# Side-chain swaps in a minibinder against a Corallococcus DUF2019 protein

The target is a DUF2019 domain-containing protein from Corallococcus.

Target sequence: MTLEALVKQFADNVAAQTDAIFKPGADPDDRHGDLYIQAFKELRALGDSGREALASLFTHPRADVRVAAASFLLRYRTAEAKAILDEVAQRKGFFAFEAGQALKRWEEGTWALDPE

Starting binder: LSKEEIEEVEKEVTAEFEEYQNKLLDEVIEEVGGLSEKEIEDIRKKLANHRRLLKEEQIKFKLRQKAKQQ

Predicted structure:
């Protein structure tokens, strides 16, 4: 599977999981969650090439996708990821809270997405 | 690490993520509005799995830090 296809699988399924959270009865087994995690693990296994490809999502039009990508890249693209999370955290609602929590845990030294 | 130490880390991280998910639930209830108790419970179950990779990685991180202290 190409890097572009993996990034699309990540982004599309992050978005679909978000949509399912706001829709009672949708995706009861969290299949969209499984699919974006699988895409992320494959991207991580490709090392710097996978991380660079994932970073293309920093400009994605959806805030949930930007937050997810920034959260997974905090360790490797720290300044860029923090800027995205800061911008979203200043908004209100679901994604502002999620972005703020990622920043809080990063500053406390408890945030980690370590490769094996 | 002992079994007890591993279970303590897992419990701590799980409780932190449950609190996080409860606050997200409040945001969903406010945004959607008019939800029944059954609909709220269905959403709560999906939020229990929300971002579960981050929870798994946090557990691994804390266990690694604890092992270094031994």
């Amino acid at each position: 599977m190409t890097l572009e296809a993996l990034v699309k699988q990540f982004a599309d399924n992050v978005a679909a999981q978000t949509d399912a959270i706001f829709k009672p009865g949708a995706d009861p087994d969290d299949r969209h969650g499984d699919l974006y995690i699988q895409a992320f693990k494959e991207l991580r296994a490709l090392g710097d090439s996978g991380r660079e490809a994932l970073a293309s999502l920093f400009t994605h039009p959806r805030a949930d996708v930007r937050v997810a990508a920034a959260s997974f890249l905090l360790r490797y693209r720290t300044a860029e990821a923090k800027a995205i999370l800061d911008e979203v955290a200043q908004r209100k609602g679901f994604f502002a809270f999620e972005a703020g929590q990622a920043l809080k845990r990063w500053e406390e030294g408890t945030w980690a997405l370590d490769p094996e | 690490l002992s079994k007890e130490e591993i279970e303590e880390v897992e419990k701590e991280v799980t409780a932190e993520f449950e609190e996080y998910q409860n606050k997200l639930l409040d945001e969903v209830i406010e945004e959607v509005g008019g939800l029944s108790e059954k609909e709220i419970e269905d959403i709560r179950k999906k939020l229990a799995n929300h971002r579960r990779l981050l929870k798994e990685e946090q557990i691994k991180f804390k266990l690694r830090q604890k092992a270094k202290q031994q």

All structures and binding effects described here are computed predictions, not experimental measurements.

## Both helices and the connecting loop

The first mutant carries the binder swaps K46W and R64N, both in helix 2. K46 rests on target A20 and hydrogen-bonds to the target backbone at A20, K23 and A26, while R64 has no lasting contact. Predicted recognition of the target is far poorer than in the starting design, which remains the parent. The mutant cannot be placed reliably on the target. A bulky indole may not fit where the slender lysine lies, but neither swap is tested alone.

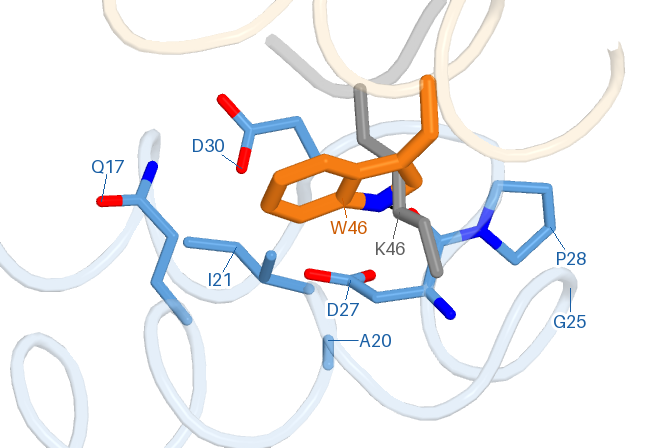
K46W near target A20, I21 and D30, with the old side chain gray, the new one orange and target residues blue. Here and below, any dashes link polar atoms that lie close in one sampled model; the text counts only contacts that most of the models share.

Y20F and F61W come together. Binder Y20 lies against target F97, E98 and Q101 and hydrogen-bonds to E98, while F61 covers target T110 and A112. The pair appears binding-neutral in the model. Both new rings keep the same neighbors, which suggests that the tyrosine's hydrogen bond is dispensable.

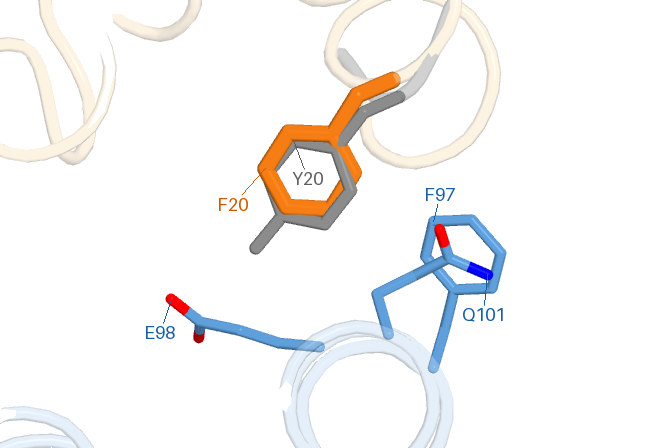
Y20F beside target F97, E98 and Q101.

E31Y replaces a helix 1 glutamate that leans on target F22. No effect on affinity is expected. The tyrosine also meets F22, so an aromatic partner seems to offer nothing extra here.

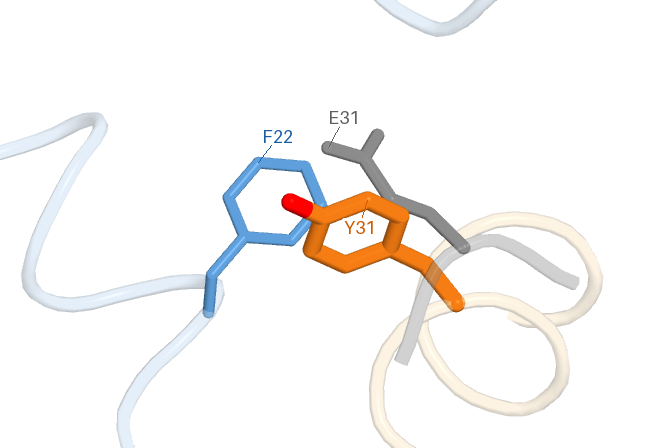
E31Y next to target F22.

K23Q removes the charge from a helix 1 residue lying on target F97. Modelled recognition is about equal to the parent's. Glutamine keeps the contact, which probably depends more on the side chain's carbons than on its tip.

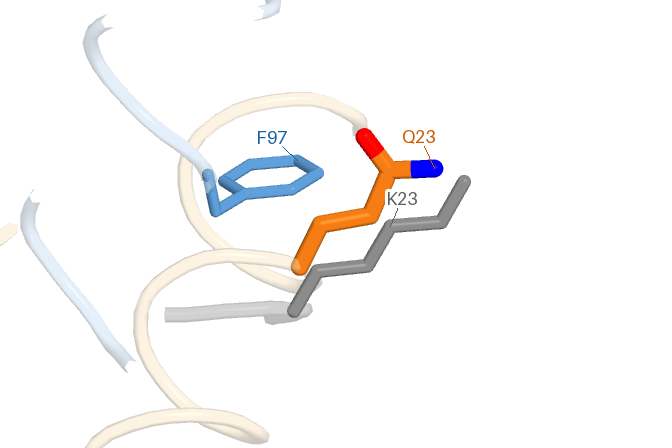
K23Q alongside target F97.

E57A shortens a helix 2 glutamate that forms a salt bridge with target R44 and touches target L113. Taken on its own, it is predicted to be binding-neutral. Alanine only grazes target A112 and L113, so the salt bridge seems to contribute little in this parent.

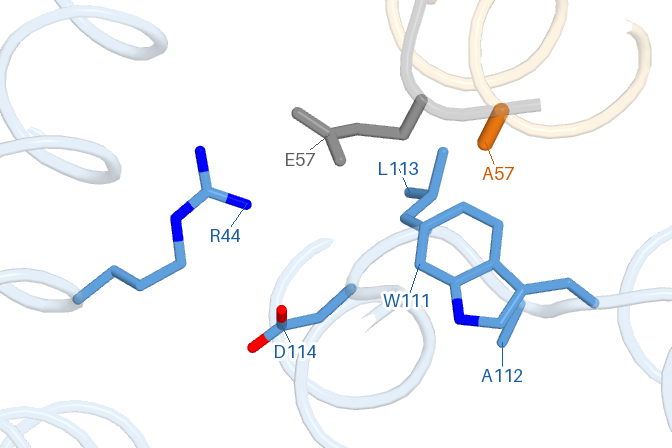
E57A with target R44, A112 and L113.

E27V is paired with L35V. Binder E27 sits against target G93 and F94, and L35, in the loop, just brushes target P24. The expected effect on affinity is negligible. Each valine reproduces the old contacts, apparently without covering useful new surface.

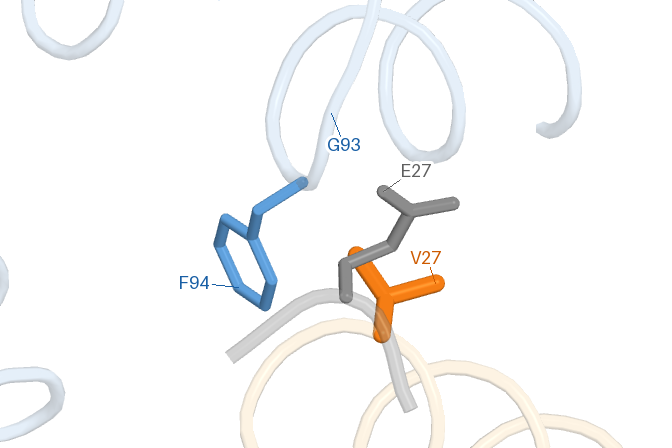
E27V beside target G93 and F94.

E27T puts a small polar residue at the same contact with target G93 and F94. Predicted recognition again matches the parent's. Threonine keeps both neighbors and, like valine, suggests that the negative charge is unnecessary.

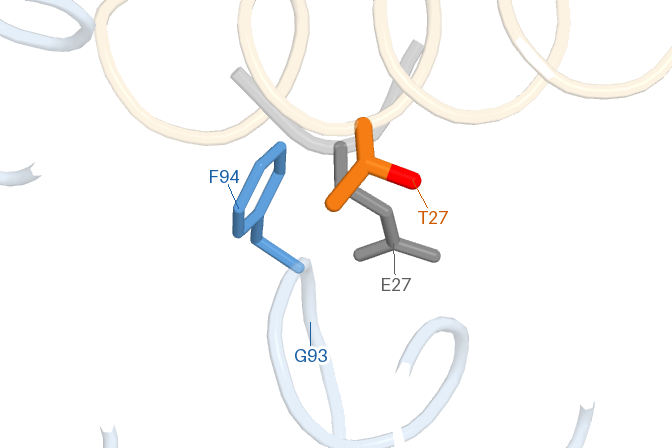
E27T beside target G93 and F94.

E39D shortens a helix 2 side chain resting on target P24. By itself, the swap appears neutral for computed binding. Aspartate still reaches the proline and has the same charge, which may be why so little changes.

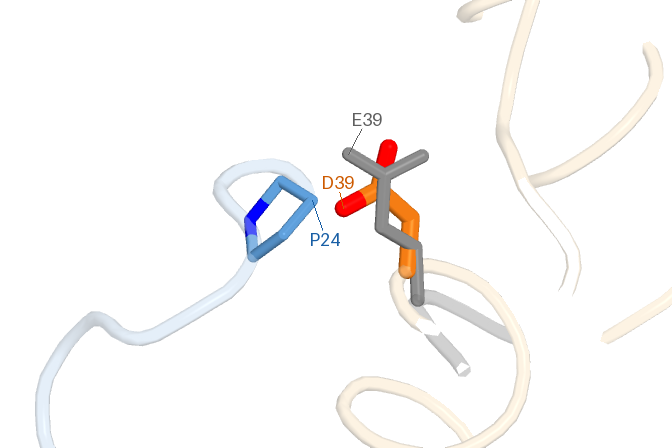
E39D near target P24.

## The helix 2 face and its surroundings

L35M and L53Y are combined. Binder L35 skims target P24, while L53 sits among target I37, F40 and F72. The predicted effect on affinity is strongly beneficial, and this mutant becomes the parent.

M35 now settles against target P24. Y53 keeps target I37 and F72, leaves F40, and reaches K41 and L113, while binder E57 loses its salt bridge. The larger ring plausibly fills this mostly nonpolar patch better, and flexible methionine may fit the proline more closely, but the credit cannot be divided.

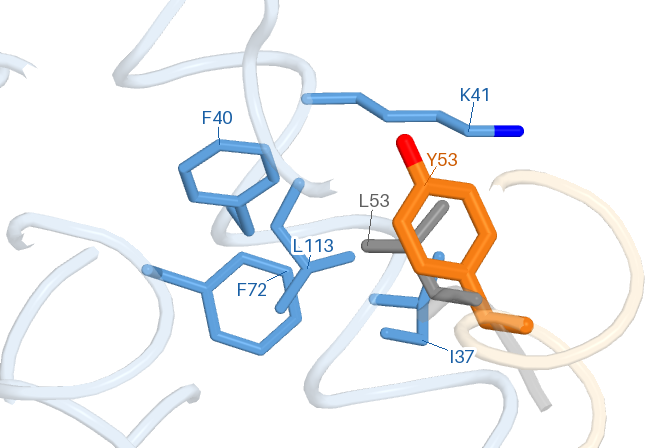
L53Y among target I37, F40, K41, F72 and L113.

H50R replaces a histidine that hydrogen-bonds to target Q17 and E98 and lies against target I21 and F94. Modelled recognition is poorer than in the parent. Arginine keeps all these partners and forms a salt bridge with E98, but binder Y20 loses its hydrogen bond to that glutamate. The compact imidazole may suit this partly greasy site better than a long, charged chain.

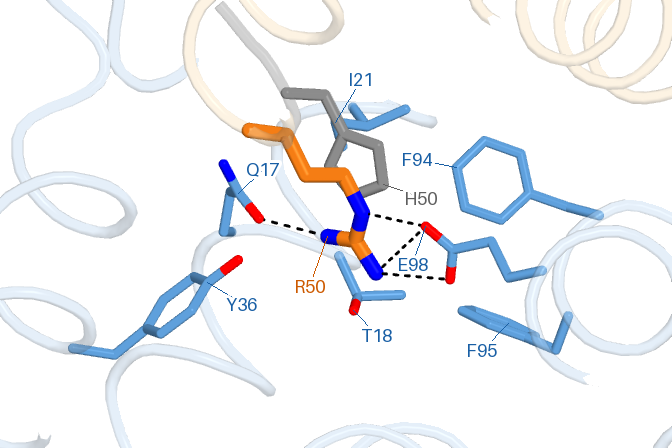
H50R amid target Q17, I21, F94 and E98.

F61D puts a carboxylate in place of the ring covering target T110 and A112. On its own, it is predicted to disfavor binding strongly. Aspartate touches target A112 and P115 but loses T110. The likely costs are lost nonpolar surface and a charge partly withdrawn from water.

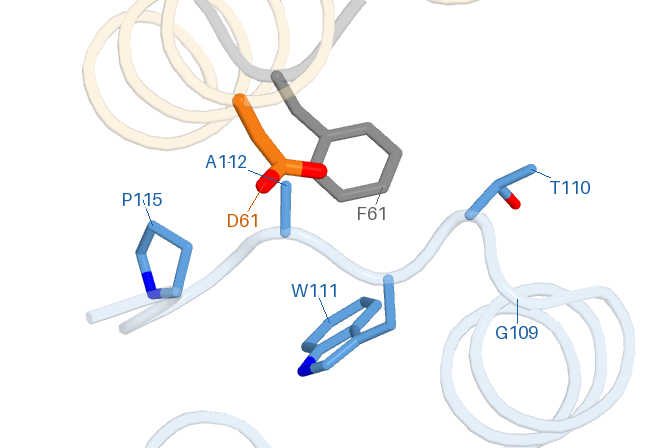
F61D near target T110, A112 and P115.

E57F changes a glutamate that, in this parent, rests on target L113. The computed effect on affinity is detrimental. The ring spreads over target A112, L113 and P115, but binder L54 loses target W111 and binder E16 loses its salt bridge to target R105. The extra bulk may shift how the binder sits.

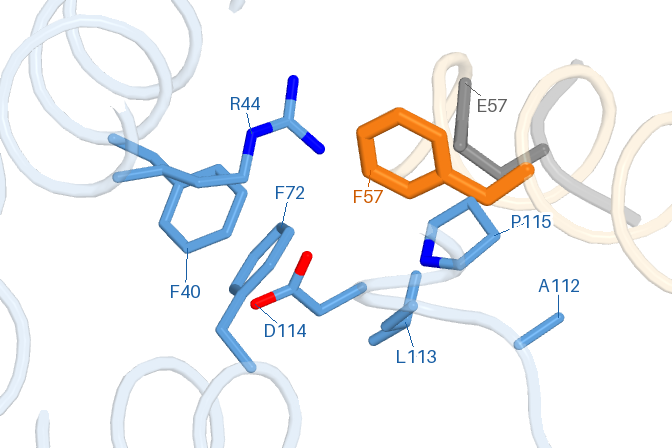
E57F with target A112, L113 and P115.

Y20V comes with E57G. Binder Y20 contacts target F97, E98 and Q101, and E57 contacts target L113. Predicted recognition falls far below the parent's. Valine keeps F97 and Q101 but loses E98, and glycine hardly reaches target A112. Both swaps remove contact surface, and glycine tends to destabilize helices, so either or both could be responsible.

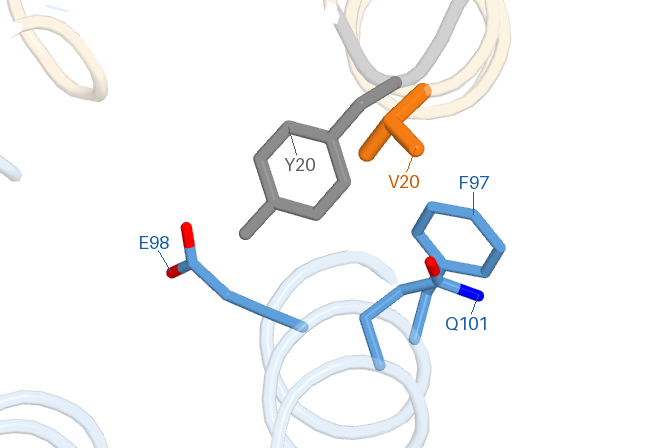
Y20V beside target F97, E98 and Q101.

F61I exchanges the ring on target T110 and A112 for a branched aliphatic chain. Taken alone, it appears to disfavor binding in the model. Isoleucine holds only A112. It fares less badly than aspartate, and tryptophan is tolerated in the earlier double mutant, so this surface seems to prefer a broad aromatic face.

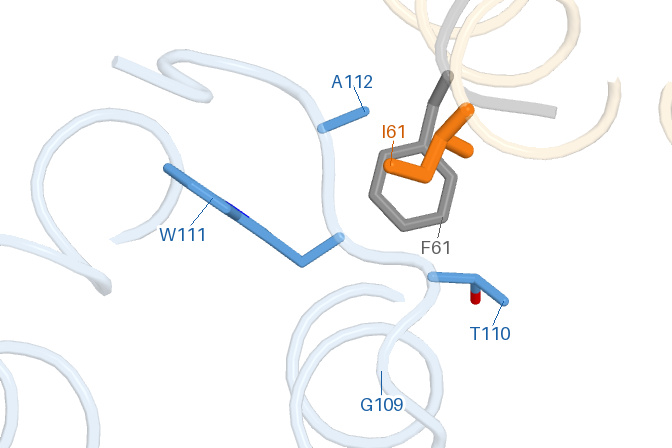
F61I near target T110 and A112.

K46L replaces a lysine that now lies on target A20 and I21 and hydrogen-bonds to the A20 backbone. No change in affinity is expected. Leucine gives up the hydrogen bond but keeps both neighbors, suggesting that aliphatic contact is enough.

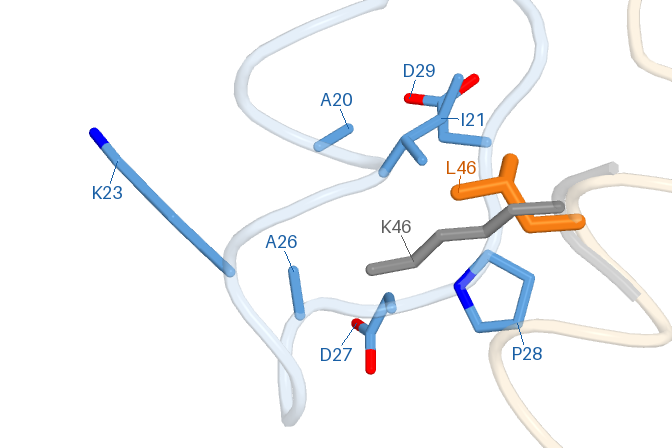
K46L against target A20 and I21.

K46L is next combined with E57S, altering both the lysine on target A20 and I21 and the glutamate on target L113. Modelled recognition is far poorer than in the parent. Leucine adds target D30 and serine still touches L113, but binder V32 and M35 both lose target P24.

Since K46L alone is neutral, the cost probably comes from E57S or from the combination. Alanine is tolerated at position 57 in the earlier parent, so serine's weaker helix preference is a more plausible cause than lost charge.

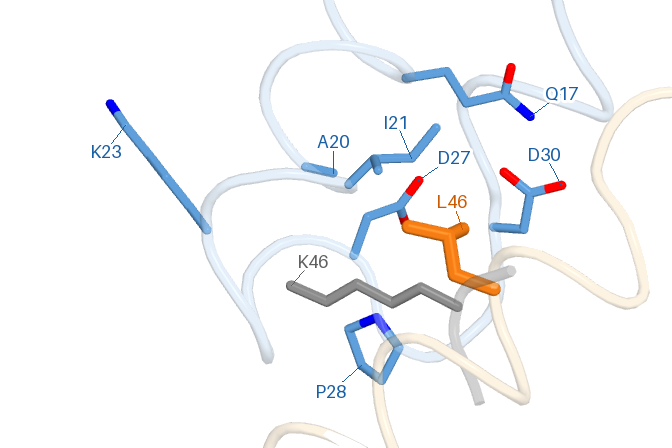
K46L in the double mutant, with target A20, I21 and D30.

## Around target F97, E98 and P24

E27L replaces the helix 1 glutamate lying against target G93 and F94. On its own, it is predicted to favor binding, and it is carried forward into the parent. Leucine touches target G93 and F97. It may succeed where valine and threonine are neutral because it offers longer nonpolar reach and suits a helix better, although those swaps belong to an earlier parent.

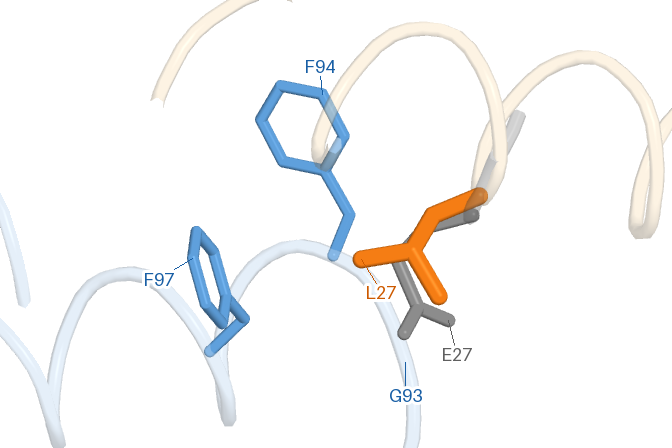
E27L with target G93, F94 and F97.

R51T removes a helix 2 arginine that forms a salt bridge with target E98. The expected effect on affinity is beneficial, and this mutant becomes the parent. Threonine makes no persistent target contact, so its own interactions do not explain the gain. Binder V32 and M35 regain target P24, lost with the previous swap, which hints that the binder seats more easily without the arginine.

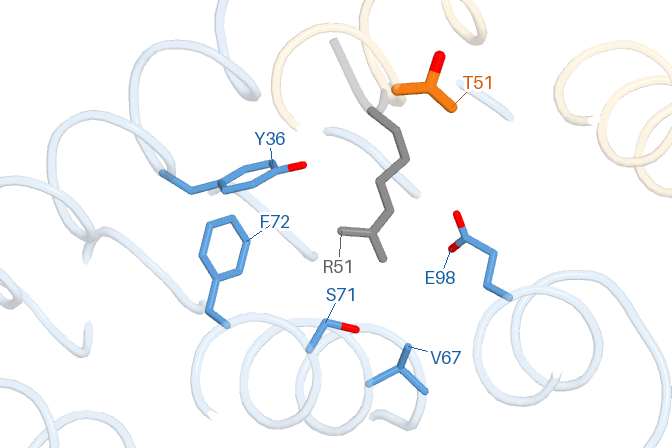
R51T near target Y36, F72 and E98.

I43V trims a helix 2 residue touching target I21 and P24. Predicted recognition is about level with the parent's, and the swap is not kept. Valine retains only P24, so the reach to I21 seems to matter little.

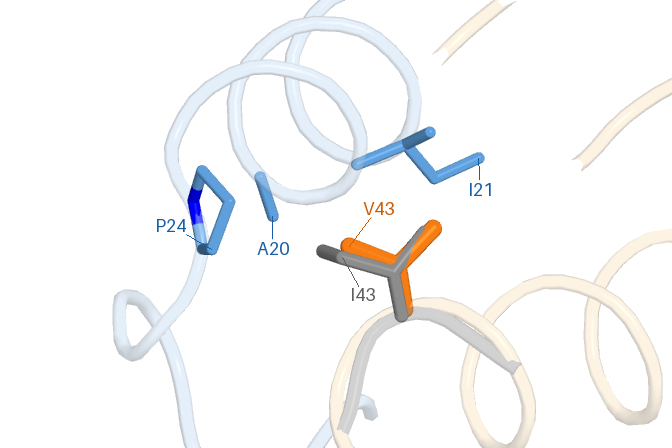
I43V beside target I21 and P24.

## The whole interface

The best design overall carries E27L, L35M, R51T and L53Y. It is predicted to bind far better than the start, and its interface is modelled with confidence.

Best binder: LSKEEIEEVEKEVTAEFEEYQNKLLDLVIEEVGGMSEKEIEDIRKKLANHTRYLKEEQIKFKLRQKAKQQ

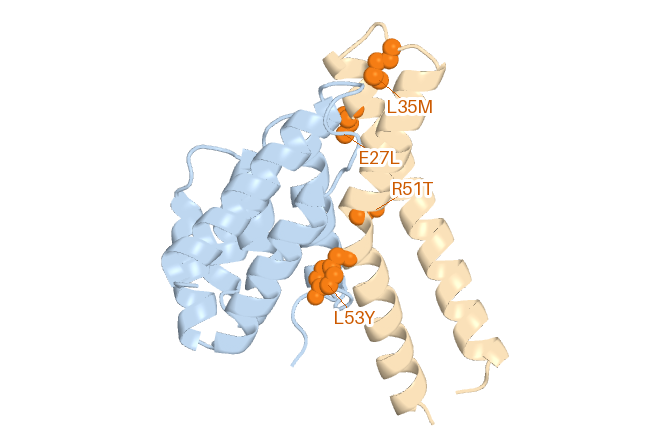
The whole complex, with the target pale blue, the binder pale orange and the side chains from E27L, L35M, R51T and L53Y as orange spheres.

The predictions favor a binder that covers the target's nonpolar patches with both helices. On helix 1, Y20, L24, L27 and V28 cover the area around target F94 and F97. Leucine is the best residue tried at position 27, and either tyrosine or phenylalanine appears to serve at 20. Binder V32, M35 and I43 gather around target P24.

On helix 2, the predictions favor histidine at 50 between target Q17 and E98, threonine over arginine at 51, and an aromatic ring at 61 over target T110 and A112. Tyrosine at 53, against target I37, K41, F72 and L113, gives the largest predicted gain jointly with methionine at 35. Position 46 accepts lysine or leucine, and positions 23, 31, 39 and 43 tolerate the swaps tried.

The models argue against arginine at 50, phenylalanine at 57, and aspartate or isoleucine at 61. They also disfavor the pairs K46W with R64N, Y20V with E57G, and K46L with E57S. Overall, they reward well-fitted nonpolar contact more than salt bridges.